# Substitutions in a minibinder against Cas2

An isoleucine on a target helix, flanked by a proline and a histidine and one turn from an arginine, marks the site studied here. The target is the CRISPR-associated endoribonuclease Cas2 from Chloroflexota, and an 80-residue minibinder meets it with two helices. All structures are predictions, and every effect on binding is computed from them rather than measured.

Target sequence: MNRVIVTYDITDDKARKKISDCCLDYGLDRHQFSVFSGLLKPIHLRALAKALEPLTETGQVLIIQIAADDWEKRIEIGARP

Starting design: MSVEETEGTIRLSLEEDASPKELLRAADKMLEFLIRRGLSDEAAMAIAEIAFDALSTGRYTVKLEASDGGAEITIRPKKN

Structure prediction before any mutation:
Amino acid sequence: MNRVIVTYDITDDKARKKISDCCLDYGLDRHQFSVFSGLLKPIHLRALAKALEPLTETGQVLIIQIAADDWEKRIEIGARP
Amino acid sequence: MSVEETEGTIRLSLEEDASPKELLRAADKMLEFLIRRGLSDEAAMAIAEIAFDALSTGRYTVKLEASDGGAEITIRPKKN
Repeated sequence: MNRVIVTYDITDDKARKKISDCCLDYGLDRHQFSVFSGLLKPIHLRALAKALEPLTETGQVLIIQIAADDWEKRIEIGARP
Repeated sequence: MSVEETEGTIRLSLEEDASPKELLRAADKMLEFLIRRGLSDEAAMAIAEIAFDALSTGRYTVKLEASDGGAEITIRPKKN
């Protein structure tokens, strides 16, 4: 399993809602308003990317895979959402 | 989504507009089948990822046949 971060900047409200619902369906947790993170098997990451493709007409989605050691070293500043 | 499973074979197809949940379920079905048939986690993942690329287009039927720690992938166009 790999730690992933999904972040998006999508103007259309319906598409943005569908992206957040999709991330939740795949078991990711909301980290910020437009940021999700969680552990995915490689095939589930493939499926997630395929599912998000049609939702990007009004913006972009970025998915970053993070090594476990680097994730553990993350710094969080401020209140949680 | 269409799934036909026997002891050593699974056949899958998706529609071109498959939902996010259908994509997730299809991925799980392939992976679970290969692991049940005795493939290692690494081999099952590799085979399922290759098959998923074709399956997720909604344009192909995918068949996986498991044998002797490996699998054969058959990809055929769906009939119109």

Each variant is built on and compared with the incumbent, the best design so far. All substitutions are in the binder, whose first helix supplies the contact positions from 20 to 31 and whose second supplies those from 45 to 57.

## P to Y at position 20, L to M at position 24, F to Y at position 52

Binder P20 rests on target C22 and A51, with a backbone hydrogen bond to Y26. Binder L24 touches target Y26 and H44, while binder F52 covers target I43, R46 and A47. Predicted affinity is far lower, and no reliable pose emerges. The larger residue at position 20 may crowd the interface, but the substitutions cannot be separated.

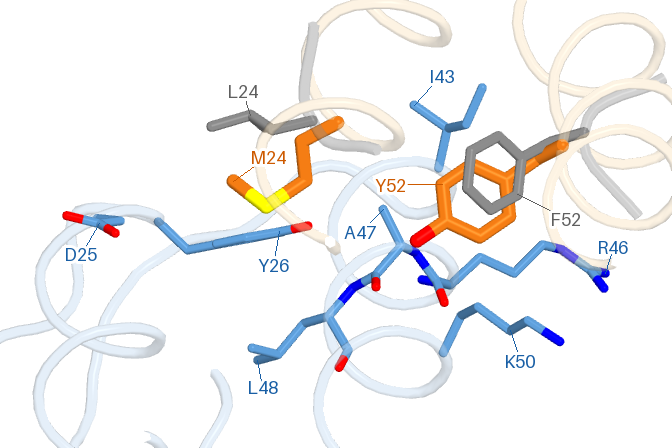
F to Y at position 52 and L to M at position 24, overlaid on the earlier pose near target Y26, I43 and R46, with old side chains gray, new ones orange and target residues blue. Only one of the repeated predictions is pictured each time, with dashes for its possible hydrogen bonds; the description keeps to bonds found in a majority of the models.

## P to A at position 20, L to A at position 24, D to E at position 28

Binder P20 and L24 both meet target Y26, and binder D28 hydrogen-bonds to target H44. The modelled interface deteriorates sharply, leaving the binder's placement uncertain. The alanines probably offer too little nonpolar surface, and the longer glutamate may misplace the hydrogen-bonding group.

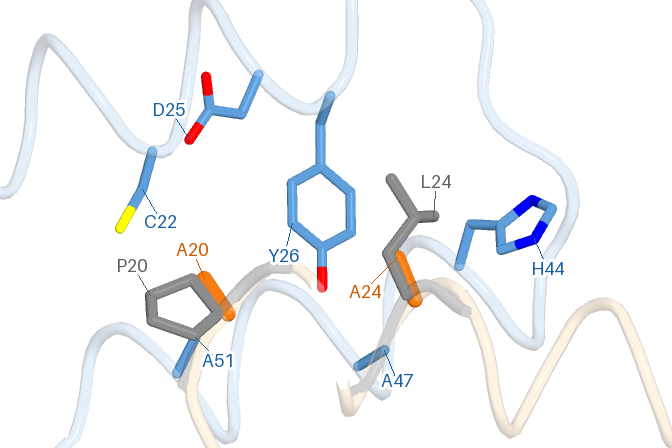
L to A at position 24 and P to A at position 20, beside target C22, Y26 and H44.

## P to M at position 20, E to G at position 49, F to D at position 52

Binder P20 sits against target C22. Binder E49 touches target P42 and I43 and forms a salt bridge with R46, which binder F52 also contacts. Predicted affinity is much lower, with no dependable pose. Glycine and aspartate plausibly strip the cover from target I43, and glycine also tends to loosen helices.

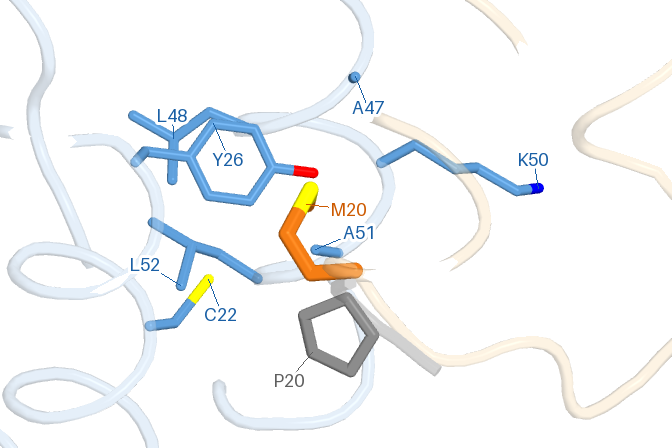
P to M at position 20, overlaid on the earlier pose near target C22, Y26 and A51.

## L to K at position 23, F to E at position 52, S to K at position 56

Binder L23 lies against target K50 and A51, binder F52 against target I43, R46 and A47, and binder S56 against target K50. The modelled interface deteriorates severely, and its geometry is unresolved. Likely causes are repulsion between the new lysines and target K50, and loss of the aromatic ring.

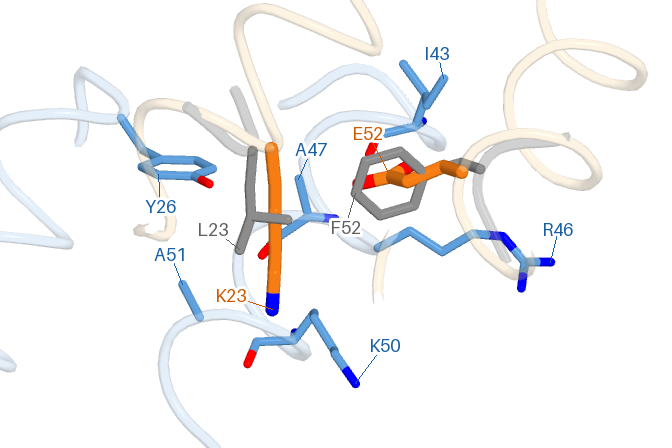
L to K at position 23 and F to E at position 52, overlaid on the earlier pose near target I43, R46 and K50.

## L to E at position 24, S to D at position 56, T to S at position 57

Binder L24 contacts target Y26 and H44. Binder S56 meets target K50, which binder T57 only grazes. Predicted affinity is far lower, and the complex cannot be modelled with confidence. Burying a carboxylate against target Y26 may cost more than an aspartate near K50 could repay.

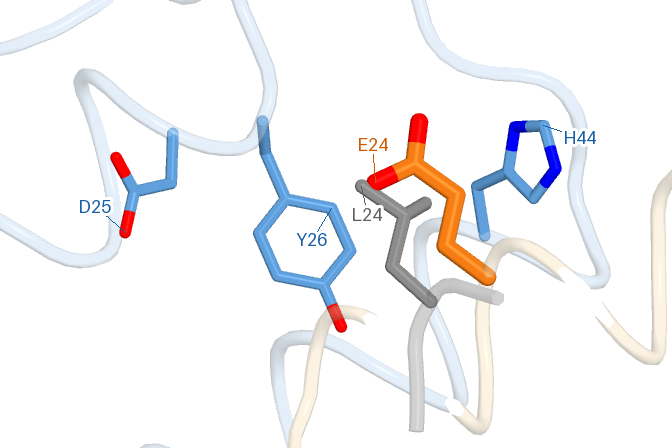
L to E at position 24, beside target D25, Y26 and H44.

## L to K at position 31, D to Y at position 53

Binder L31 touches target I43, and binder D53 pairs with target R46 in a salt bridge. The modelled interface deteriorates greatly, without a trustworthy pose. Tyrosine cannot supply the negative charge, and the new lysine may be repelled by target K41.

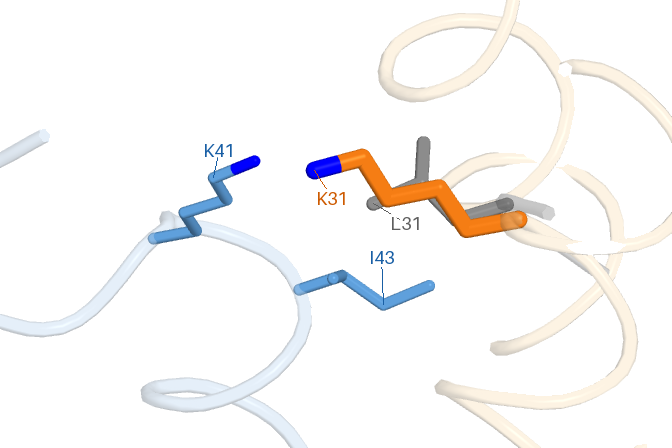
L to K at position 31, beside target K41 and I43.

## L to A at position 24, E to P at position 49

Binder L24 leans on target Y26 and H44, and binder E49 on target P42, I43 and R46. Predicted affinity is again much lower, with no settled pose. Proline lacks the backbone NH that a helix needs and may distort the second helix, while alanine removes packing from the first.

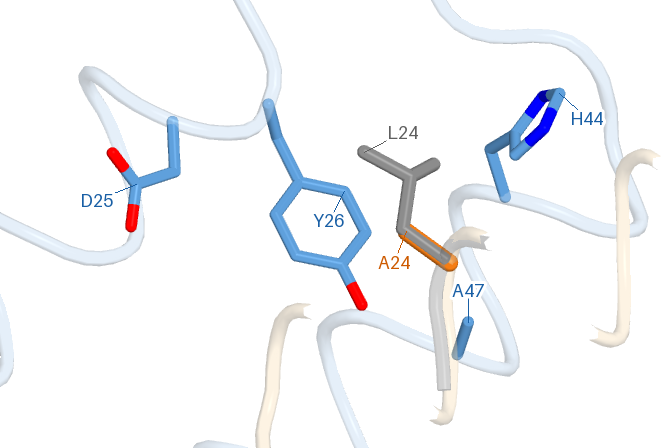
L to A at position 24, beside target Y26, H44 and A47.

## L to Y at position 31, M to N at position 45

Binder L31 touches target I43, while binder M45 spans target K41, P42 and I43. Predicted affinity is higher, and this variant becomes the incumbent.

Binder Y31 keeps the contact with target I43 and adds packing and a hydrogen bond to K41. Binder N45 rests on target P42 and hydrogen-bonds to the backbone of I43. Elsewhere, binder D41 gains a salt bridge to target K41, binder A48 reaches target I43, and binder F52 reaches target K50. The amide probably suits a backbone group that methionine leaves unpaired, though the credit belongs to both substitutions together.

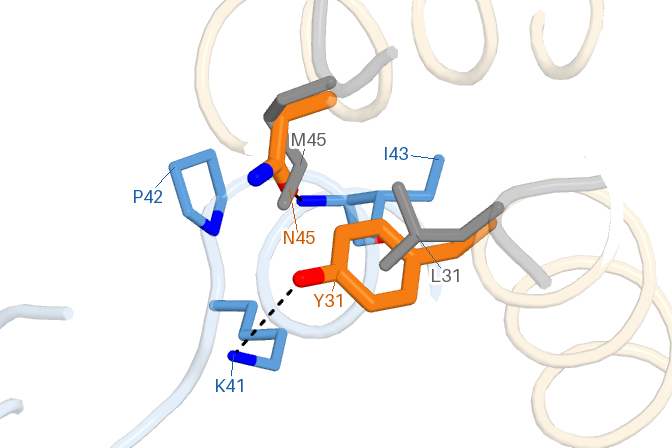
M to N at position 45 and L to Y at position 31, beside target K41, P42 and I43.

## P to M at position 20, E to K at position 49

Binder P20 contacts target C22, Y26 and A51, and binder E49 holds its salt bridge to target R46. The modelled interface deteriorates by a wide margin. Binder M20 keeps target C22 and the backbone bond to Y26 but loses A51. Binder K49 still touches target P42 and I43 but leaves R46, presumably because like charges repel.

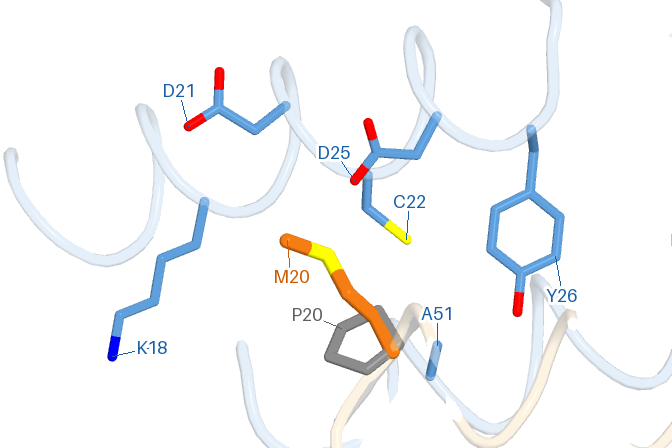
P to M at position 20, beside target C22, Y26 and A51.

## L to T at position 23, N to L at position 45

Binder L23 meets target K50 and A51, and binder N45 bonds to the backbone of target I43. Predicted affinity is far lower, and no convincing pose is found. Leucine's side chain cannot make that hydrogen bond, and threonine may be too short to replace the packing at position 23.

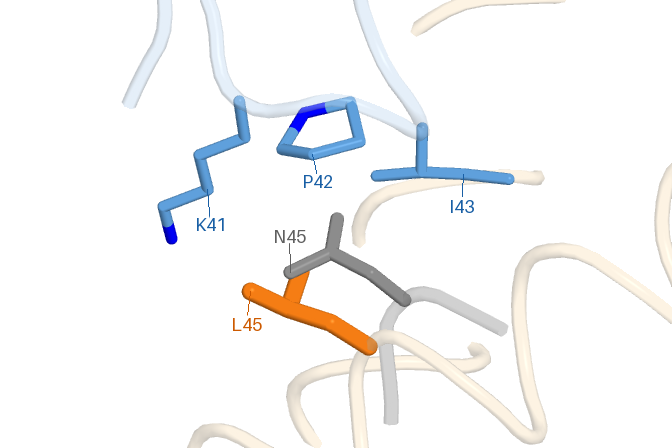
N to L at position 45, beside target K41, P42 and I43.

## L to E at position 24, A to F at position 27, D to Y at position 53

In the incumbent, binder L24 contacts target Y26 and H44, and also has a backbone hydrogen bond to Y26. Binder A27 abuts target I43, and binder D53 pairs with target R46. The modelled interface deteriorates drastically, and the pose is indeterminate. Phenylalanine may not fit in alanine's space, compounding a buried charge and a lost salt bridge.

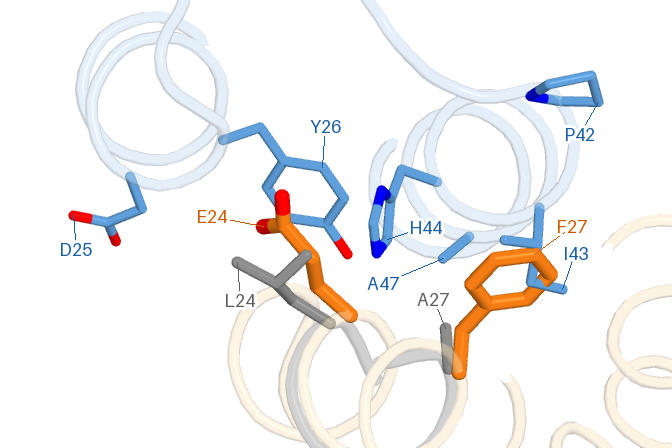
L to E at position 24 and A to F at position 27, overlaid on the earlier pose near target Y26, I43 and H44.

## D to S at position 28, E to I at position 49, K to P at position 79

Binder D28 hydrogen-bonds to target H44, binder E49 contacts target P42, I43 and R46, and binder K79 lies in a loop with no persistent target contact. The modelled interface improves, and all three substitutions pass into the new incumbent.

Binder S28 retains the hydrogen bond, and P79 likewise makes no lasting contact. Binder I49 gives up the salt bridge but touches the same target residues. Isoleucine plausibly suits the nonpolar surface of target P42, I43 and the stem of R46, although its contribution is not isolated.

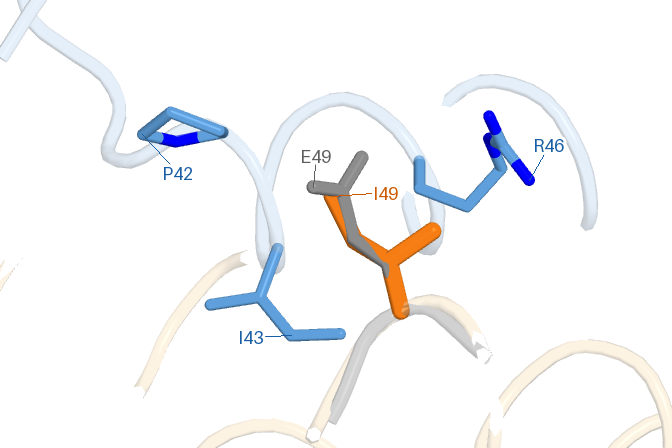
E to I at position 49, beside target P42, I43 and R46.

## L to I at position 24, N to L at position 45

Binder L24 sits on target Y26 and H44, and binder N45 bonds to the target backbone at I43. Predicted affinity is much lower. Binder I24 preserves leucine's contacts, whereas L45 touches target P42 and I43 without the hydrogen bond. That loss is the likelier cause, though isoleucine's different branching may also matter.

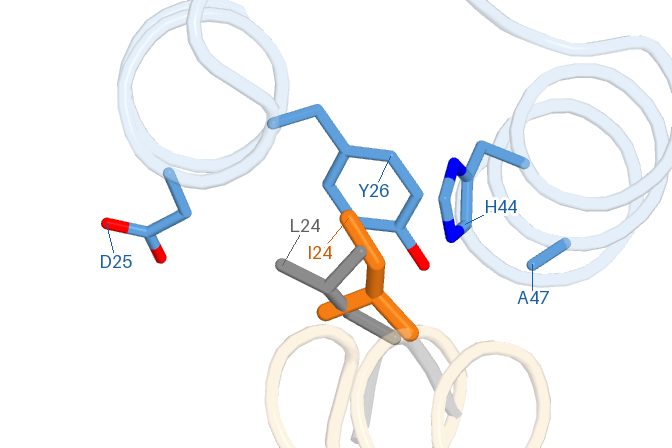
L to I at position 24, beside target D25, Y26 and H44.

## L to K at position 24, N to Y at position 45, I to V at position 49

Binder L24 meets target Y26 and H44, binder N45 meets target P42 and I43, and binder I49 spans target P42, I43 and R46. The modelled interface deteriorates steeply. Binder K24 keeps leucine's contacts and adds a hydrogen bond to the backbone of target D25. However, binder Y45 lacks the bond to target I43, V49 reaches only target R46, and F52 loses target I43. Poorer enclosure of that isoleucine probably outweighs the new bond.

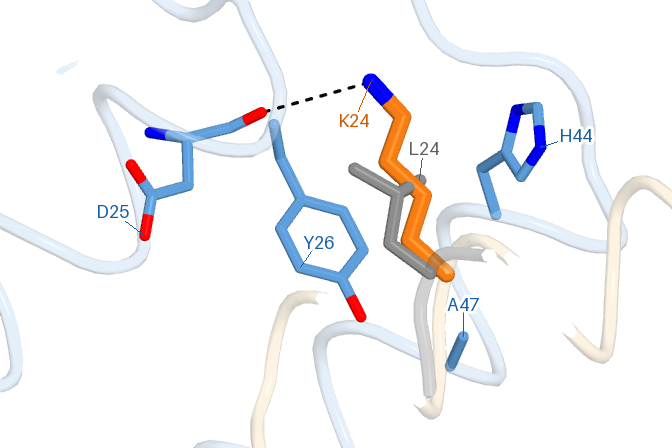
L to K at position 24, beside target D25, Y26 and H44.

## L to I at position 24, D to A at position 53

Binder L24 touches target Y26 and H44, and binder D53 forms a salt bridge with target R46. Predicted affinity is lower. Binder I24 holds target Y26 but this time loses H44, and A53 makes no stable contact. With position 49 now neutral, removing the aspartate probably leaves the arginine without a charge partner.

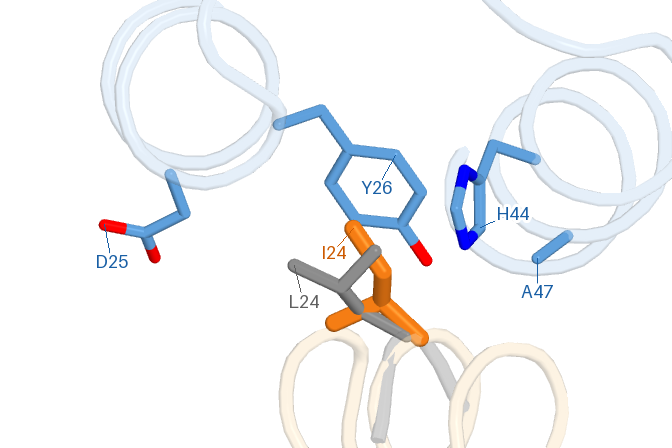
L to I at position 24, near target Y26, H44 and A47.

## I to M at position 49, S to R at position 56

Binder I49 covers target P42, I43 and R46, and binder S56 touches target K50. The modelled interface deteriorates. Binder M49 keeps isoleucine's contacts, while R56 still meets target K50 but brings a positive charge close to it. Repulsion is the simplest explanation, although methionine's flexibility could contribute.

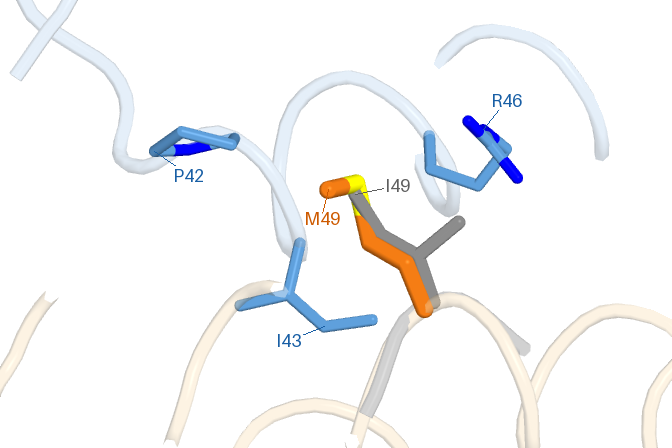
I to M at position 49, beside target P42, I43 and R46.

## The resulting design

The best design carries D to S at position 28, L to Y at position 31, M to N at position 45, E to I at position 49 and K to P at position 79. Its predicted affinity is far higher than the starting design's, and its interface is modelled confidently. Binder Y31 still rests on target K41, but neither its hydrogen bond nor the binder D41 salt bridge appears among the final contacts.

Final sequence: MSVEETEGTIRLSLEEDASPKELLRAASKMYEFLIRRGLSDEAANAIAIIAFDALSTGRYTVKLEASDGGAEITIRPKPN

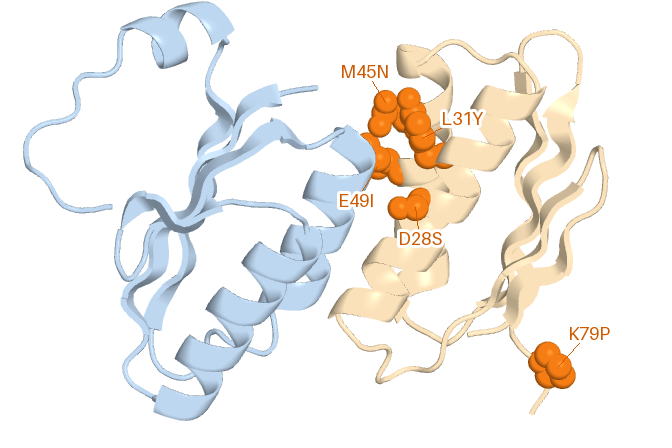
The whole final complex, with the target pale blue, the binder pale orange and side chains that differ from the start as orange spheres.

## What the predictions favor

The predictions favor enclosing target I43 with a small residue at binder positions 27 and 48, aromatic rings at 31 and 52, and isoleucine at 49. Asparagine at 45 pairs with the target backbone there, and every variant replacing it with leucine or tyrosine has much lower predicted affinity.

Near target Y26 and A51, the models favor retaining binder P20, L23 and L24. Serine at 28 is enough to hydrogen-bond to target H44. Aspartate at 53 pairs with target R46, and a small neutral residue at 56 sits against target K50.

The predictions disfavor positive charges facing target K41, R46 or K50, acidic residues at 24 or 52, and glycine or proline at 49. Because every variant combines substitutions, these preferences remain inferences for any single position.